The target was an ANTAR domain-containing protein from Malaciobacter, possibly represented here by just one of its domains.

Target sequence: MNAQDTQRSIEIASGVAEVIKSIRNERNYEKAAQILVEKNISISELVRRTLRLSIIDLAKLSDIVITLKK

The starting binder was a helical minibinder of 91 residues: SSEIRALLRRLISLIREVEEIEEEADDEEEEEDAEELVERLAEVWEELDEIDDQVRDEDSEDAEEVRVLLVLLKRKVRRLIRRIRFRRRRQ

Predicted structure:
């Protein structure tokens, strides 16, 4: 694992933590989706990194992310 | 992408249907027929297969996200069917 992979992994972990906080503490799906887009974190990566989000949370995020990318 | 967003919104509707069925299955005061709940879940499963077929060969990040959600929801549907059938046997 090189330095770029380590830095990216840290960025993803930080982004995932912010997403979880935005949804669980604030119920703010728009903010969470913006974090995913800004940090280029996919829903697949989010699912691999946490079990703390429900299927409906993930689906709502996906819908907004697709909208933001357009 | 417009097609994928339509599939995603159909998937969201199916997720909500599964949540409604789960709530009905867990409500001890309802006389909801377990066989009817299982049939509704089977219908949801068939619709999930239709979405799966539509995204199977799509090569995009949006399609990958739909496929991840399909896997998760199919697992939940299967577990819920098993739970409903166990509850019925204990009656």
């Amino acid at each position: 694992m090189n330095a770029q992979d380590t830095q990216r992994s840290i960025e993803i972990a930080s982004g995932v933590a912010e997403v979880i906080k935005s949804i669980r503490n604030e119920r703010n799906y728009e903010k969470a989706a913006q974090i995913l887009v800004e940090k280029n974190i996919s829903i697949s990566e989010l699912v691999r990194r946490t079990l703390r989000l429900s299927i409906i949370d993930l689906a709502k995020l996906s819908d907004i992310v697709i909208t933001l990318k357009k | 992408s417009s097609e994928i967003r339509a599939l995603l919104r159909r998937l969201i509707s199916l997720i909500r249907e599964v949540e409604e069925i789960e709530e009905e299955a867990d409500d001890e005061e309802e006389e909801e027929d377990a066989e009817e709940l299982v049939e509704r879940l089977a219908e949801v499963w068939e619709e999930l297969d239709e979405i799966d077929d539509q995204v199977r060969d799509e090569d995009s990040e949006d399609a990958e996200e739909v496929r991840v959600l399909l896997v998760l929801l199919k697992r939940k549907v299967r577990r819920l069917i098993r739970r409903i059938r166990f509850r019925r046997r204990r009656q």

The site was a largely helical surface where the target's nonpolar I43, V47, I55, I56, L58, A59 and I66 lay among the polar S42, S44 and S62 and the charged K60, D63 and K69. The binder faced it with helices 1 and 3. Every structure and effect described here came from computational prediction, not measurement. All replacements were in the binder, and each mutant was built on, and compared with, the running best.

## Mutant 1: R9K/E64D

R9, in helix 1, formed a salt bridge with the target's D63, and E64, in helix 3, grazed the target's S44. The model suggested that R9K/E64D left affinity higher than before. Lysine preserved the charge and the bridge, while the shorter D64 made no lasting contact. These contacts did not explain the gain, but both replacements were carried forward.

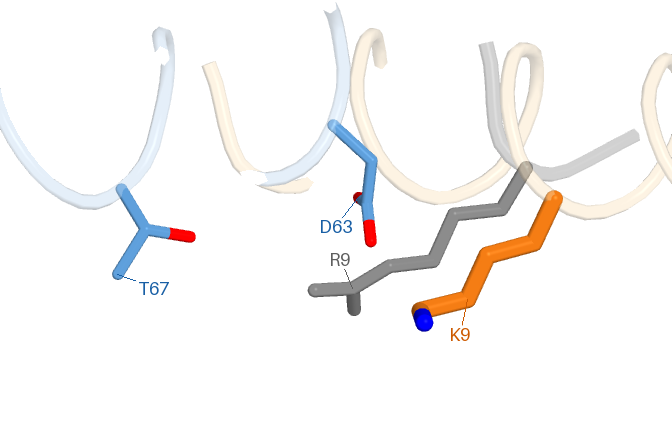
R9K is shown near the target's D63 and T67, with the old side chain gray, the new one orange and target residues blue. These views use one predicted model apiece and draw its polar contacts as dashes; the description keeps to bonds found in a majority of the models.

## Mutant 2: E19H

E19, in helix 1, only brushed the target's I56. For E19H, the predicted result was greatly improved binding. H19 packed against I56, probably because a mostly neutral ring suits a hydrocarbon neighbor better than a carboxylate does. The helix also resettled: K9 gained packing on the target's I66 and I12 on its S62 and D63, while R5 lost polar contacts. This became the running best.

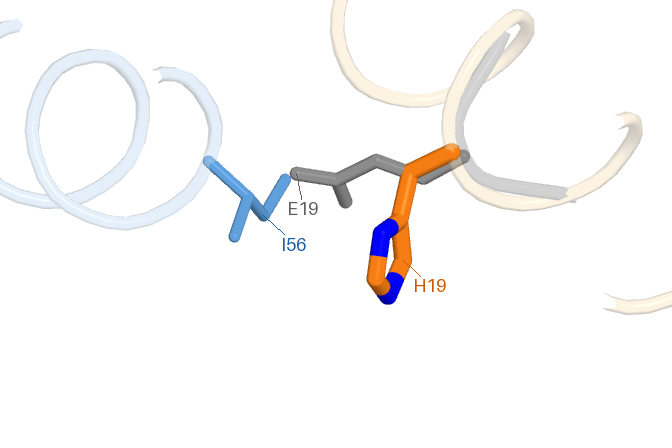
E19H is shown beside the target's I56, with the old binder laid onto the new pose.

## Mutant 3: L8H/I12V/R16Y

Along helix 1, L8 rested on the target's I66, I12 on its A59, S62 and D63, and R16 paired with D63. Carrying L8H/I12V/R16Y, the binder was expected to attach far less firmly. H8 hydrogen-bonded to S62, and Y16 gave up the salt bridge and packed on the target's I56. The smaller V12 scarcely reached its partners, so lost packing was a plausible cause, though not an isolated one.

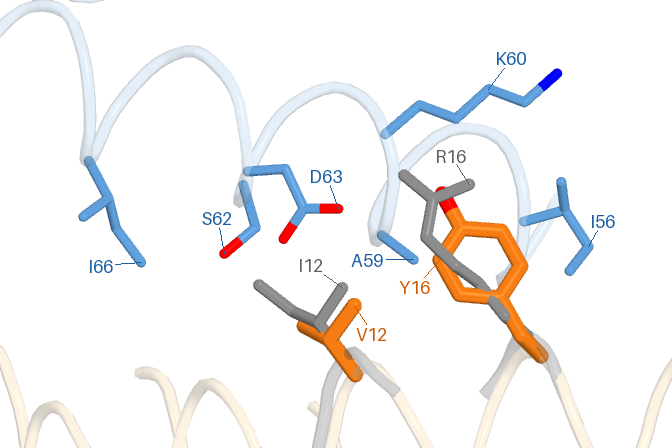
I12V and R16Y are shown with the target's I56, A59, S62 and D63.

## Mutant 4: E61W/V68A/L69E

In helix 3, E61, V68 and L69 lay against the target's S42, V47 and L58, respectively. With E61W/V68A/L69E, the prediction was that the binder might well bind much less avidly. No reliable complex emerged. Placing a charge against L58 was probably costly, although the smaller alanine or bulky tryptophan could also have contributed.

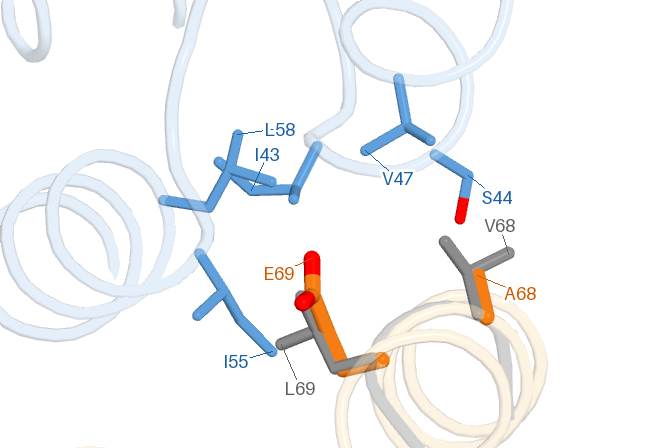
L69E and V68A are shown near the target's V47 and L58, with the mutant laid onto the earlier pose.

## Mutant 5: V68T

The binder's V68 packed against the target's V47. According to the model, V68T lowered affinity. Threonine, similar in shape, kept that contact and added a hydrogen bond to the target's S44. In this setting, the bond perhaps failed to repay the cost of stripping water from a hydroxyl group.

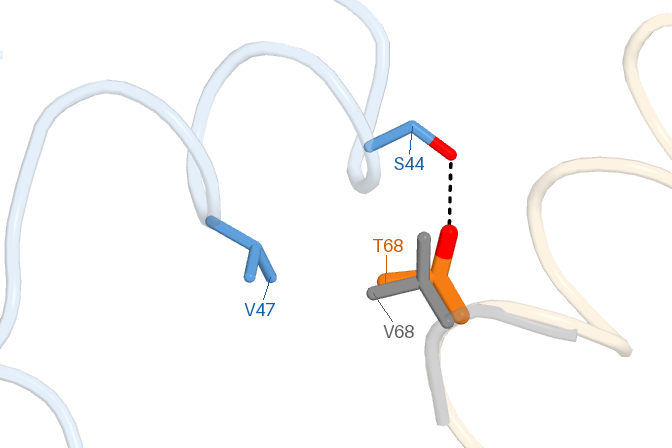
V68T is shown with the target's S44 and V47.

## Mutant 6: V68P/L73M

V68 met the target's V47, and L73, further along helix 3, met its I55. The modelled verdict on V68P/L73M was that binding deteriorated sharply. M73 still reached I55, but P68 left V47 for the target's S44, and contacts shifted along helix 1. Proline lacks the amide hydrogen that a helix relies on, making distortion a likely explanation.

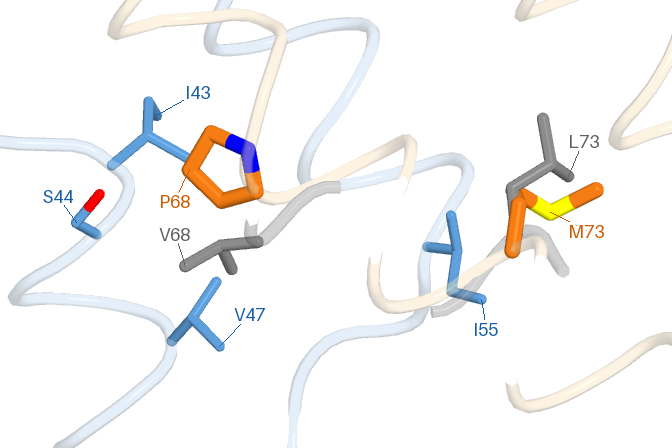
V68P and L73M are shown with the target's S44, V47 and I55.

## Mutant 7: I12L/I15K/L73F

The binder's I12 covered the target's A59, S62 and D63, I15 its I55, I56 and A59, and L73 its I55. Bearing I12L/I15K/L73F, the binder was predicted to hold on much less firmly. The model could not place it with confidence. Lysine at 15 would bring a charge into a nonpolar cluster, and phenylalanine might crowd I55, but neither effect was tested alone.

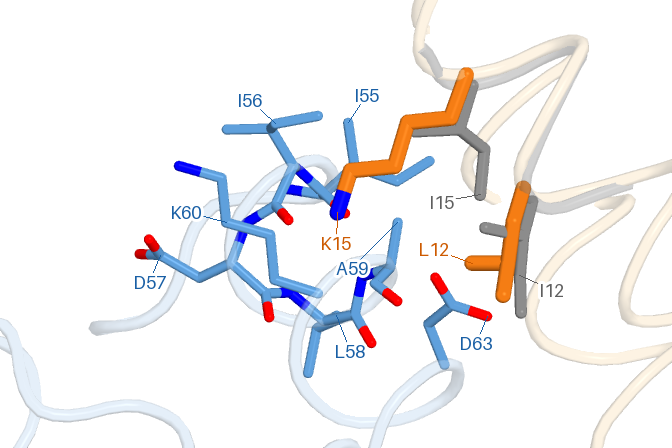
I15K and I12L are shown near the target's I55, I56, A59 and D63, with the mutant laid onto the earlier pose.

## Mutant 8: E65V/L73F

E65, in helix 3, packed on the target's I43 and hydrogen-bonded to its S62, with a backbone hydrogen bond to S44 as well. L73 touched the target's I55. With E65V/L73F, the computed binding was far less avid, and the pose was again uncertain. Valine has no polar side chain to replace the carboxylate, although L73F, shared with the previous mutant, was also suspect.

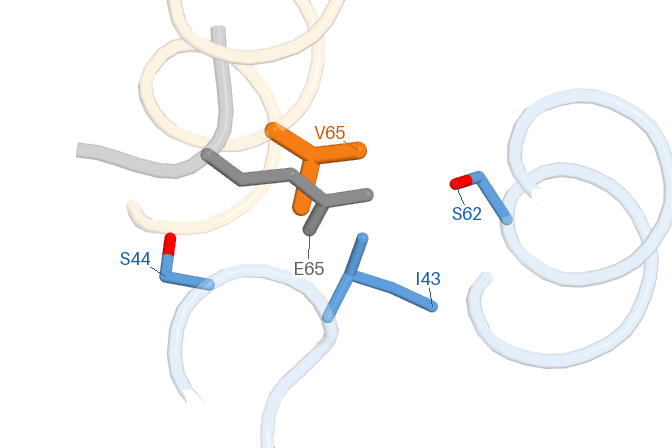
E65V is shown with the target's I43, S44 and S62.

## Mutant 9: E65D/K76A

E65 engaged the target's I43, S44 and S62, whereas K76, later in helix 3, only skimmed its I55. The model indicated that E65D/K76A left affinity about where it was. D65 hydrogen-bonded to S44 and to the backbone of I43 and S44, and A76 made no persistent contact. The shorter acid had apparently found adequate alternative bonds. Neither replacement was kept.

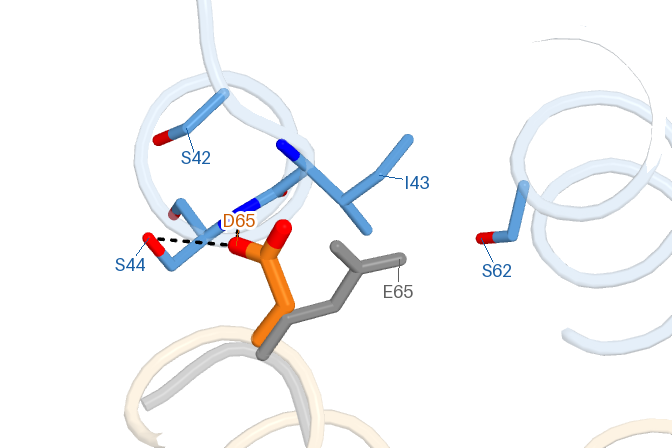
E65D is shown with the target's S42, I43, S44 and S62.

## Mutant 10: I12T/L73W

I12 sat against the target's A59, S62 and D63, and L73 against its I55. For I12T/L73W, the prediction was a steep decline in binding. No dependable pose was found. Threonine offers less nonpolar surface than isoleucine, and tryptophan needs much more room than leucine, so either could have disrupted the fit.

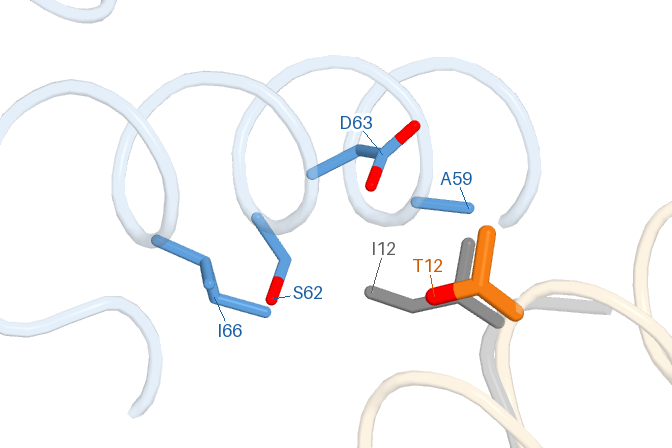
I12T is shown near the target's A59, S62 and D63, with the mutant laid onto the earlier pose.

## Mutant 11: I12L/R16Y/V68T

The binder's I12 packed on the target's A59, S62 and D63, R16 formed a salt bridge with D63, and V68 touched the target's V47. Carrying I12L/R16Y/V68T, the binder was expected to attach more firmly. L12 retained isoleucine's partners, and Y16 packed on A59 while hydrogen-bonding to D63. T68 stayed on V47 and bonded to the target's S44, which also gained a backbone hydrogen bond with the binder's D64.

All three replacements were carried forward. Since V68T alone had been unfavorable, the gain probably came from helix 1 or from the combination. Tyrosine may have fared better here than in mutant 3 because its neighbor at 12 remained full-sized.

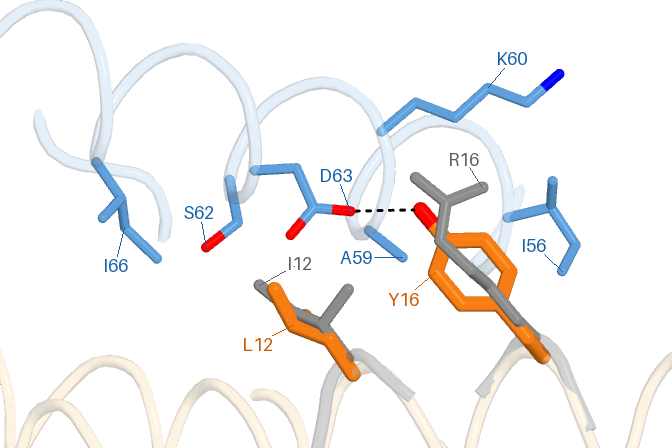
I12L and R16Y are shown with the target's A59, S62 and D63.

## Mutant 12: R5L/L69I

R5, early in helix 1, lay on the target's I66, and the binder's L69 on its L58. With R5L/L69I, the model suggested much less avid binding and produced no trustworthy complex. Isoleucine branches closer to the backbone than leucine and may have fitted poorly against L58, but the loss of arginine could not be excluded as the cause.

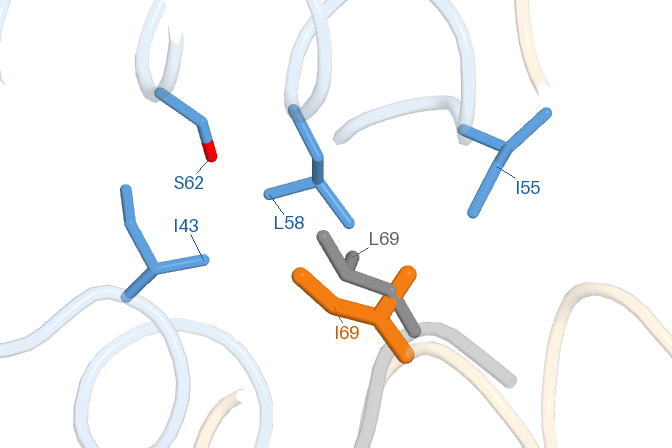
L69I is shown with the target's I43, I55, L58 and S62.

## Mutant 13: L72Q

L72, in helix 3, spanned the target's V47 and I55. The model suggested that L72Q left affinity lower than before. Glutamine kept contact with I55 but lost V47. Its polar amide was probably a poor substitute for leucine between two hydrocarbon side chains.

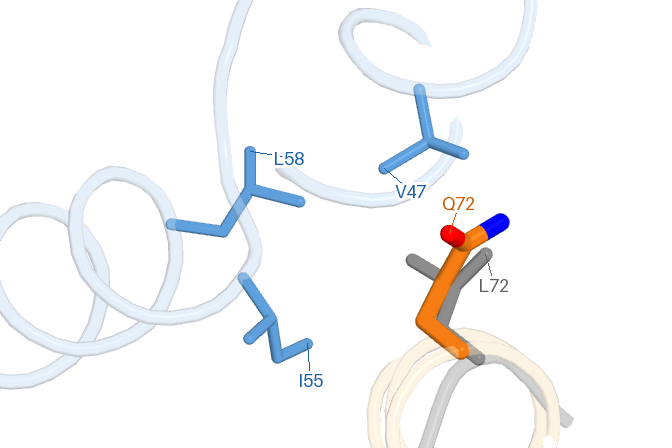
L72Q is shown with the target's V47, I55 and L58.

## Mutant 14: E65F

The binder's E65 combined packing on the target's I43 with hydrogen bonds to its S44 and S62. The computed outcome for E65F was a large deterioration in binding. The ring packed on the target's I43, V65 and I66, but the hydrogen bonds vanished, and the binder's K9, L12 and Y16 each lost some packing. New nonpolar contact apparently could not replace the polar anchor.

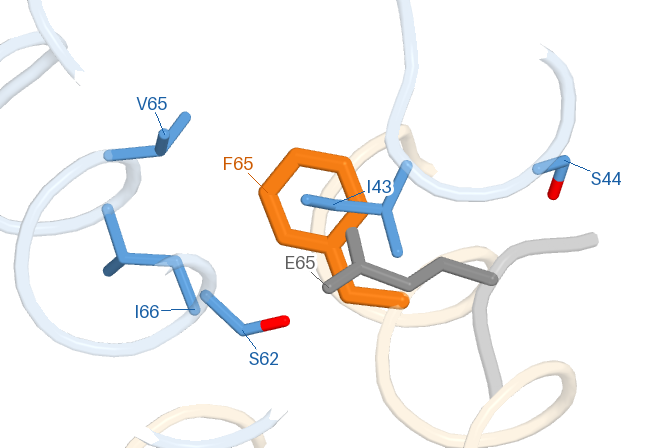
E65F is shown with the target's I43, S44, S62, V65 and I66.

## Mutant 15: E58D/E65M/R67K

Neither E58, in a binder loop, nor R67, in helix 3, had a steady partner, while E65 held the target's I43, S44 and S62. Carrying E58D/E65M/R67K, the binder was predicted to attach less firmly. D58 and K67 remained unengaged. M65 packed on the target's I43, S62 and V65 without glutamate's hydrogen bonds, and helix 1 lost the same packing as with E65F, pointing to position 65 as the likely cause.

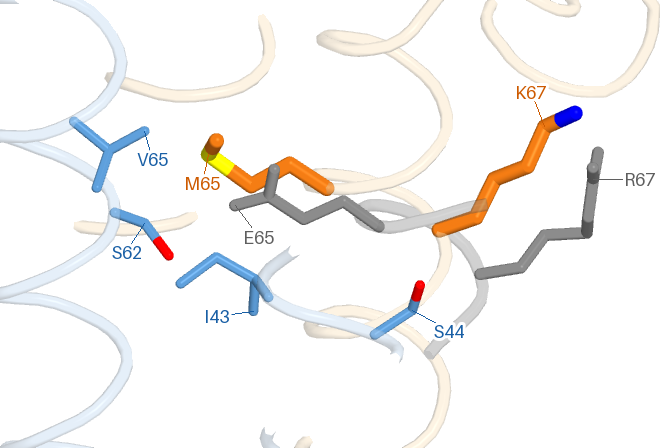
E65M and R67K are shown with the target's I43, S44, S62 and V65.

## Mutant 16: A42R/E65M/R87H

The binder's A42, in helix 2, and R87, in helix 3, made no regular target contact, unlike E65 with its grip on I43, S44 and S62. With A42R/E65M/R87H, the binder was expected to bind less avidly. Only M65 engaged the target, packing on I43, S62 and I66. A repeated decline with different accompanying replacements strengthened the inference that methionine was responsible.

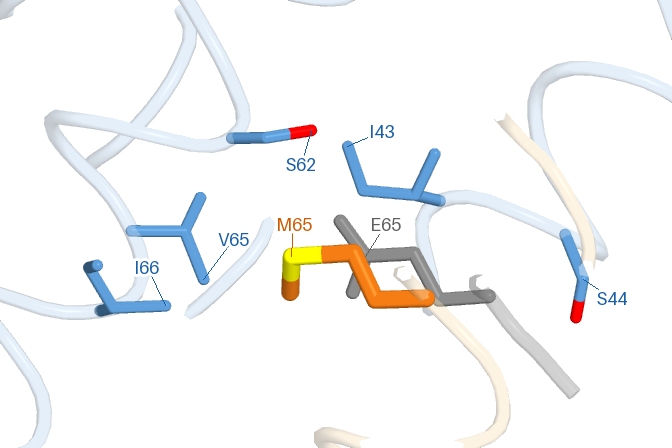
E65M is shown with the target's I43, S44, S62, V65 and I66.

## Mutant 17: E61D

The binder's E61 rested on the target's S42. In the model, E61D left affinity essentially unchanged. The shorter aspartate had no stable partner, suggesting that the S42 contact contributed little. The running best was retained.

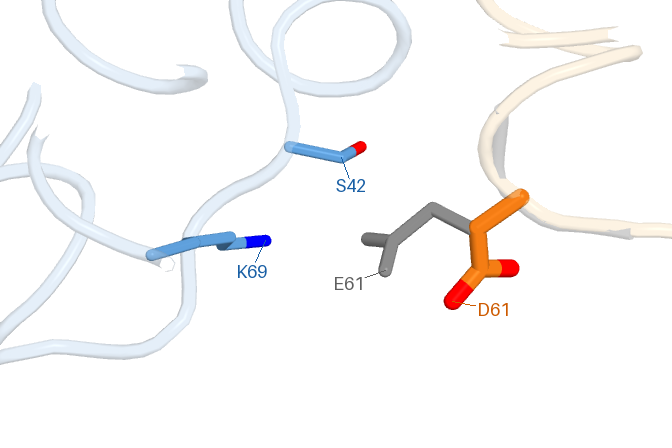
E61D is shown with the target's S42 and K69.

## Mutant 18: R5Y/D53Q

R5 packed on the target's I66, and D53, in helix 2, had no lasting target contact. For R5Y/D53Q, the prediction was that binding held roughly steady. Y5 kept I66 and both packed on and hydrogen-bonded to the target's K70, while Q53 remained unengaged. The binder's K9 traded I66 for a salt bridge with the target's D63, so gains and losses may have balanced. Neither replacement was kept.

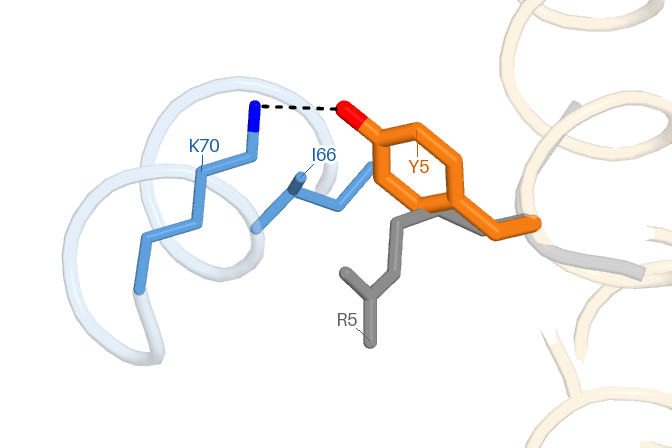
R5Y is shown with the target's I66 and K70.

## The overall best design

Mutant 11 was the best overall. It differed from the start by R9K/I12L/R16Y/E19H/E64D/V68T and had a confidently modelled interface, with far stronger predicted binding.

Final sequence: SSEIRALLKRLLSLIYEVHEIEEEADDEEEEEDAEELVERLAEVWEELDEIDDQVRDEDSEDADEVRTLLVLLKRKVRRLIRRIRFRRRRQ

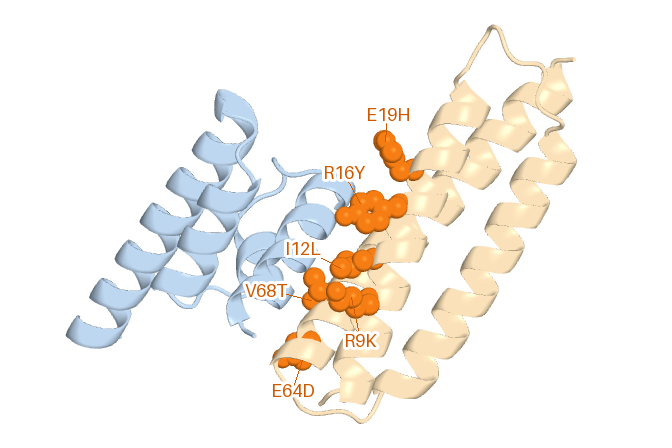
The final complex is shown with the target pale blue, the binder pale orange and the side chains that differ from the start as orange spheres.

On helix 1, the predictions favored histidine over glutamate at 19, against the target's I56, the only gain traced to a single replacement. Evidence from combined replacements supported leucine or isoleucine at 12 over the target's A59, S62 and D63, isoleucine at 15 against its I55 and A59, and, alongside L12, tyrosine at 16 reaching A59 and D63. Binder positions 5, 8 and 9 covered the target's I66.

On helix 3, they favored an acid at 65, hydrogen-bonding around the target's I43, S44 and S62, and leucines at 69, 72 and 73 against its L58, V47 and I55. Position 68 suited valine, with threonine favored only in combination. Positions 5, 61 and 76 appeared more tolerant.

The predictions argued against nonpolar side chains at 65 and glutamine at 72. Less directly, they also disfavored charges at 15 or 69, smaller residues at 12, proline at 68 and aromatic bulk at 73.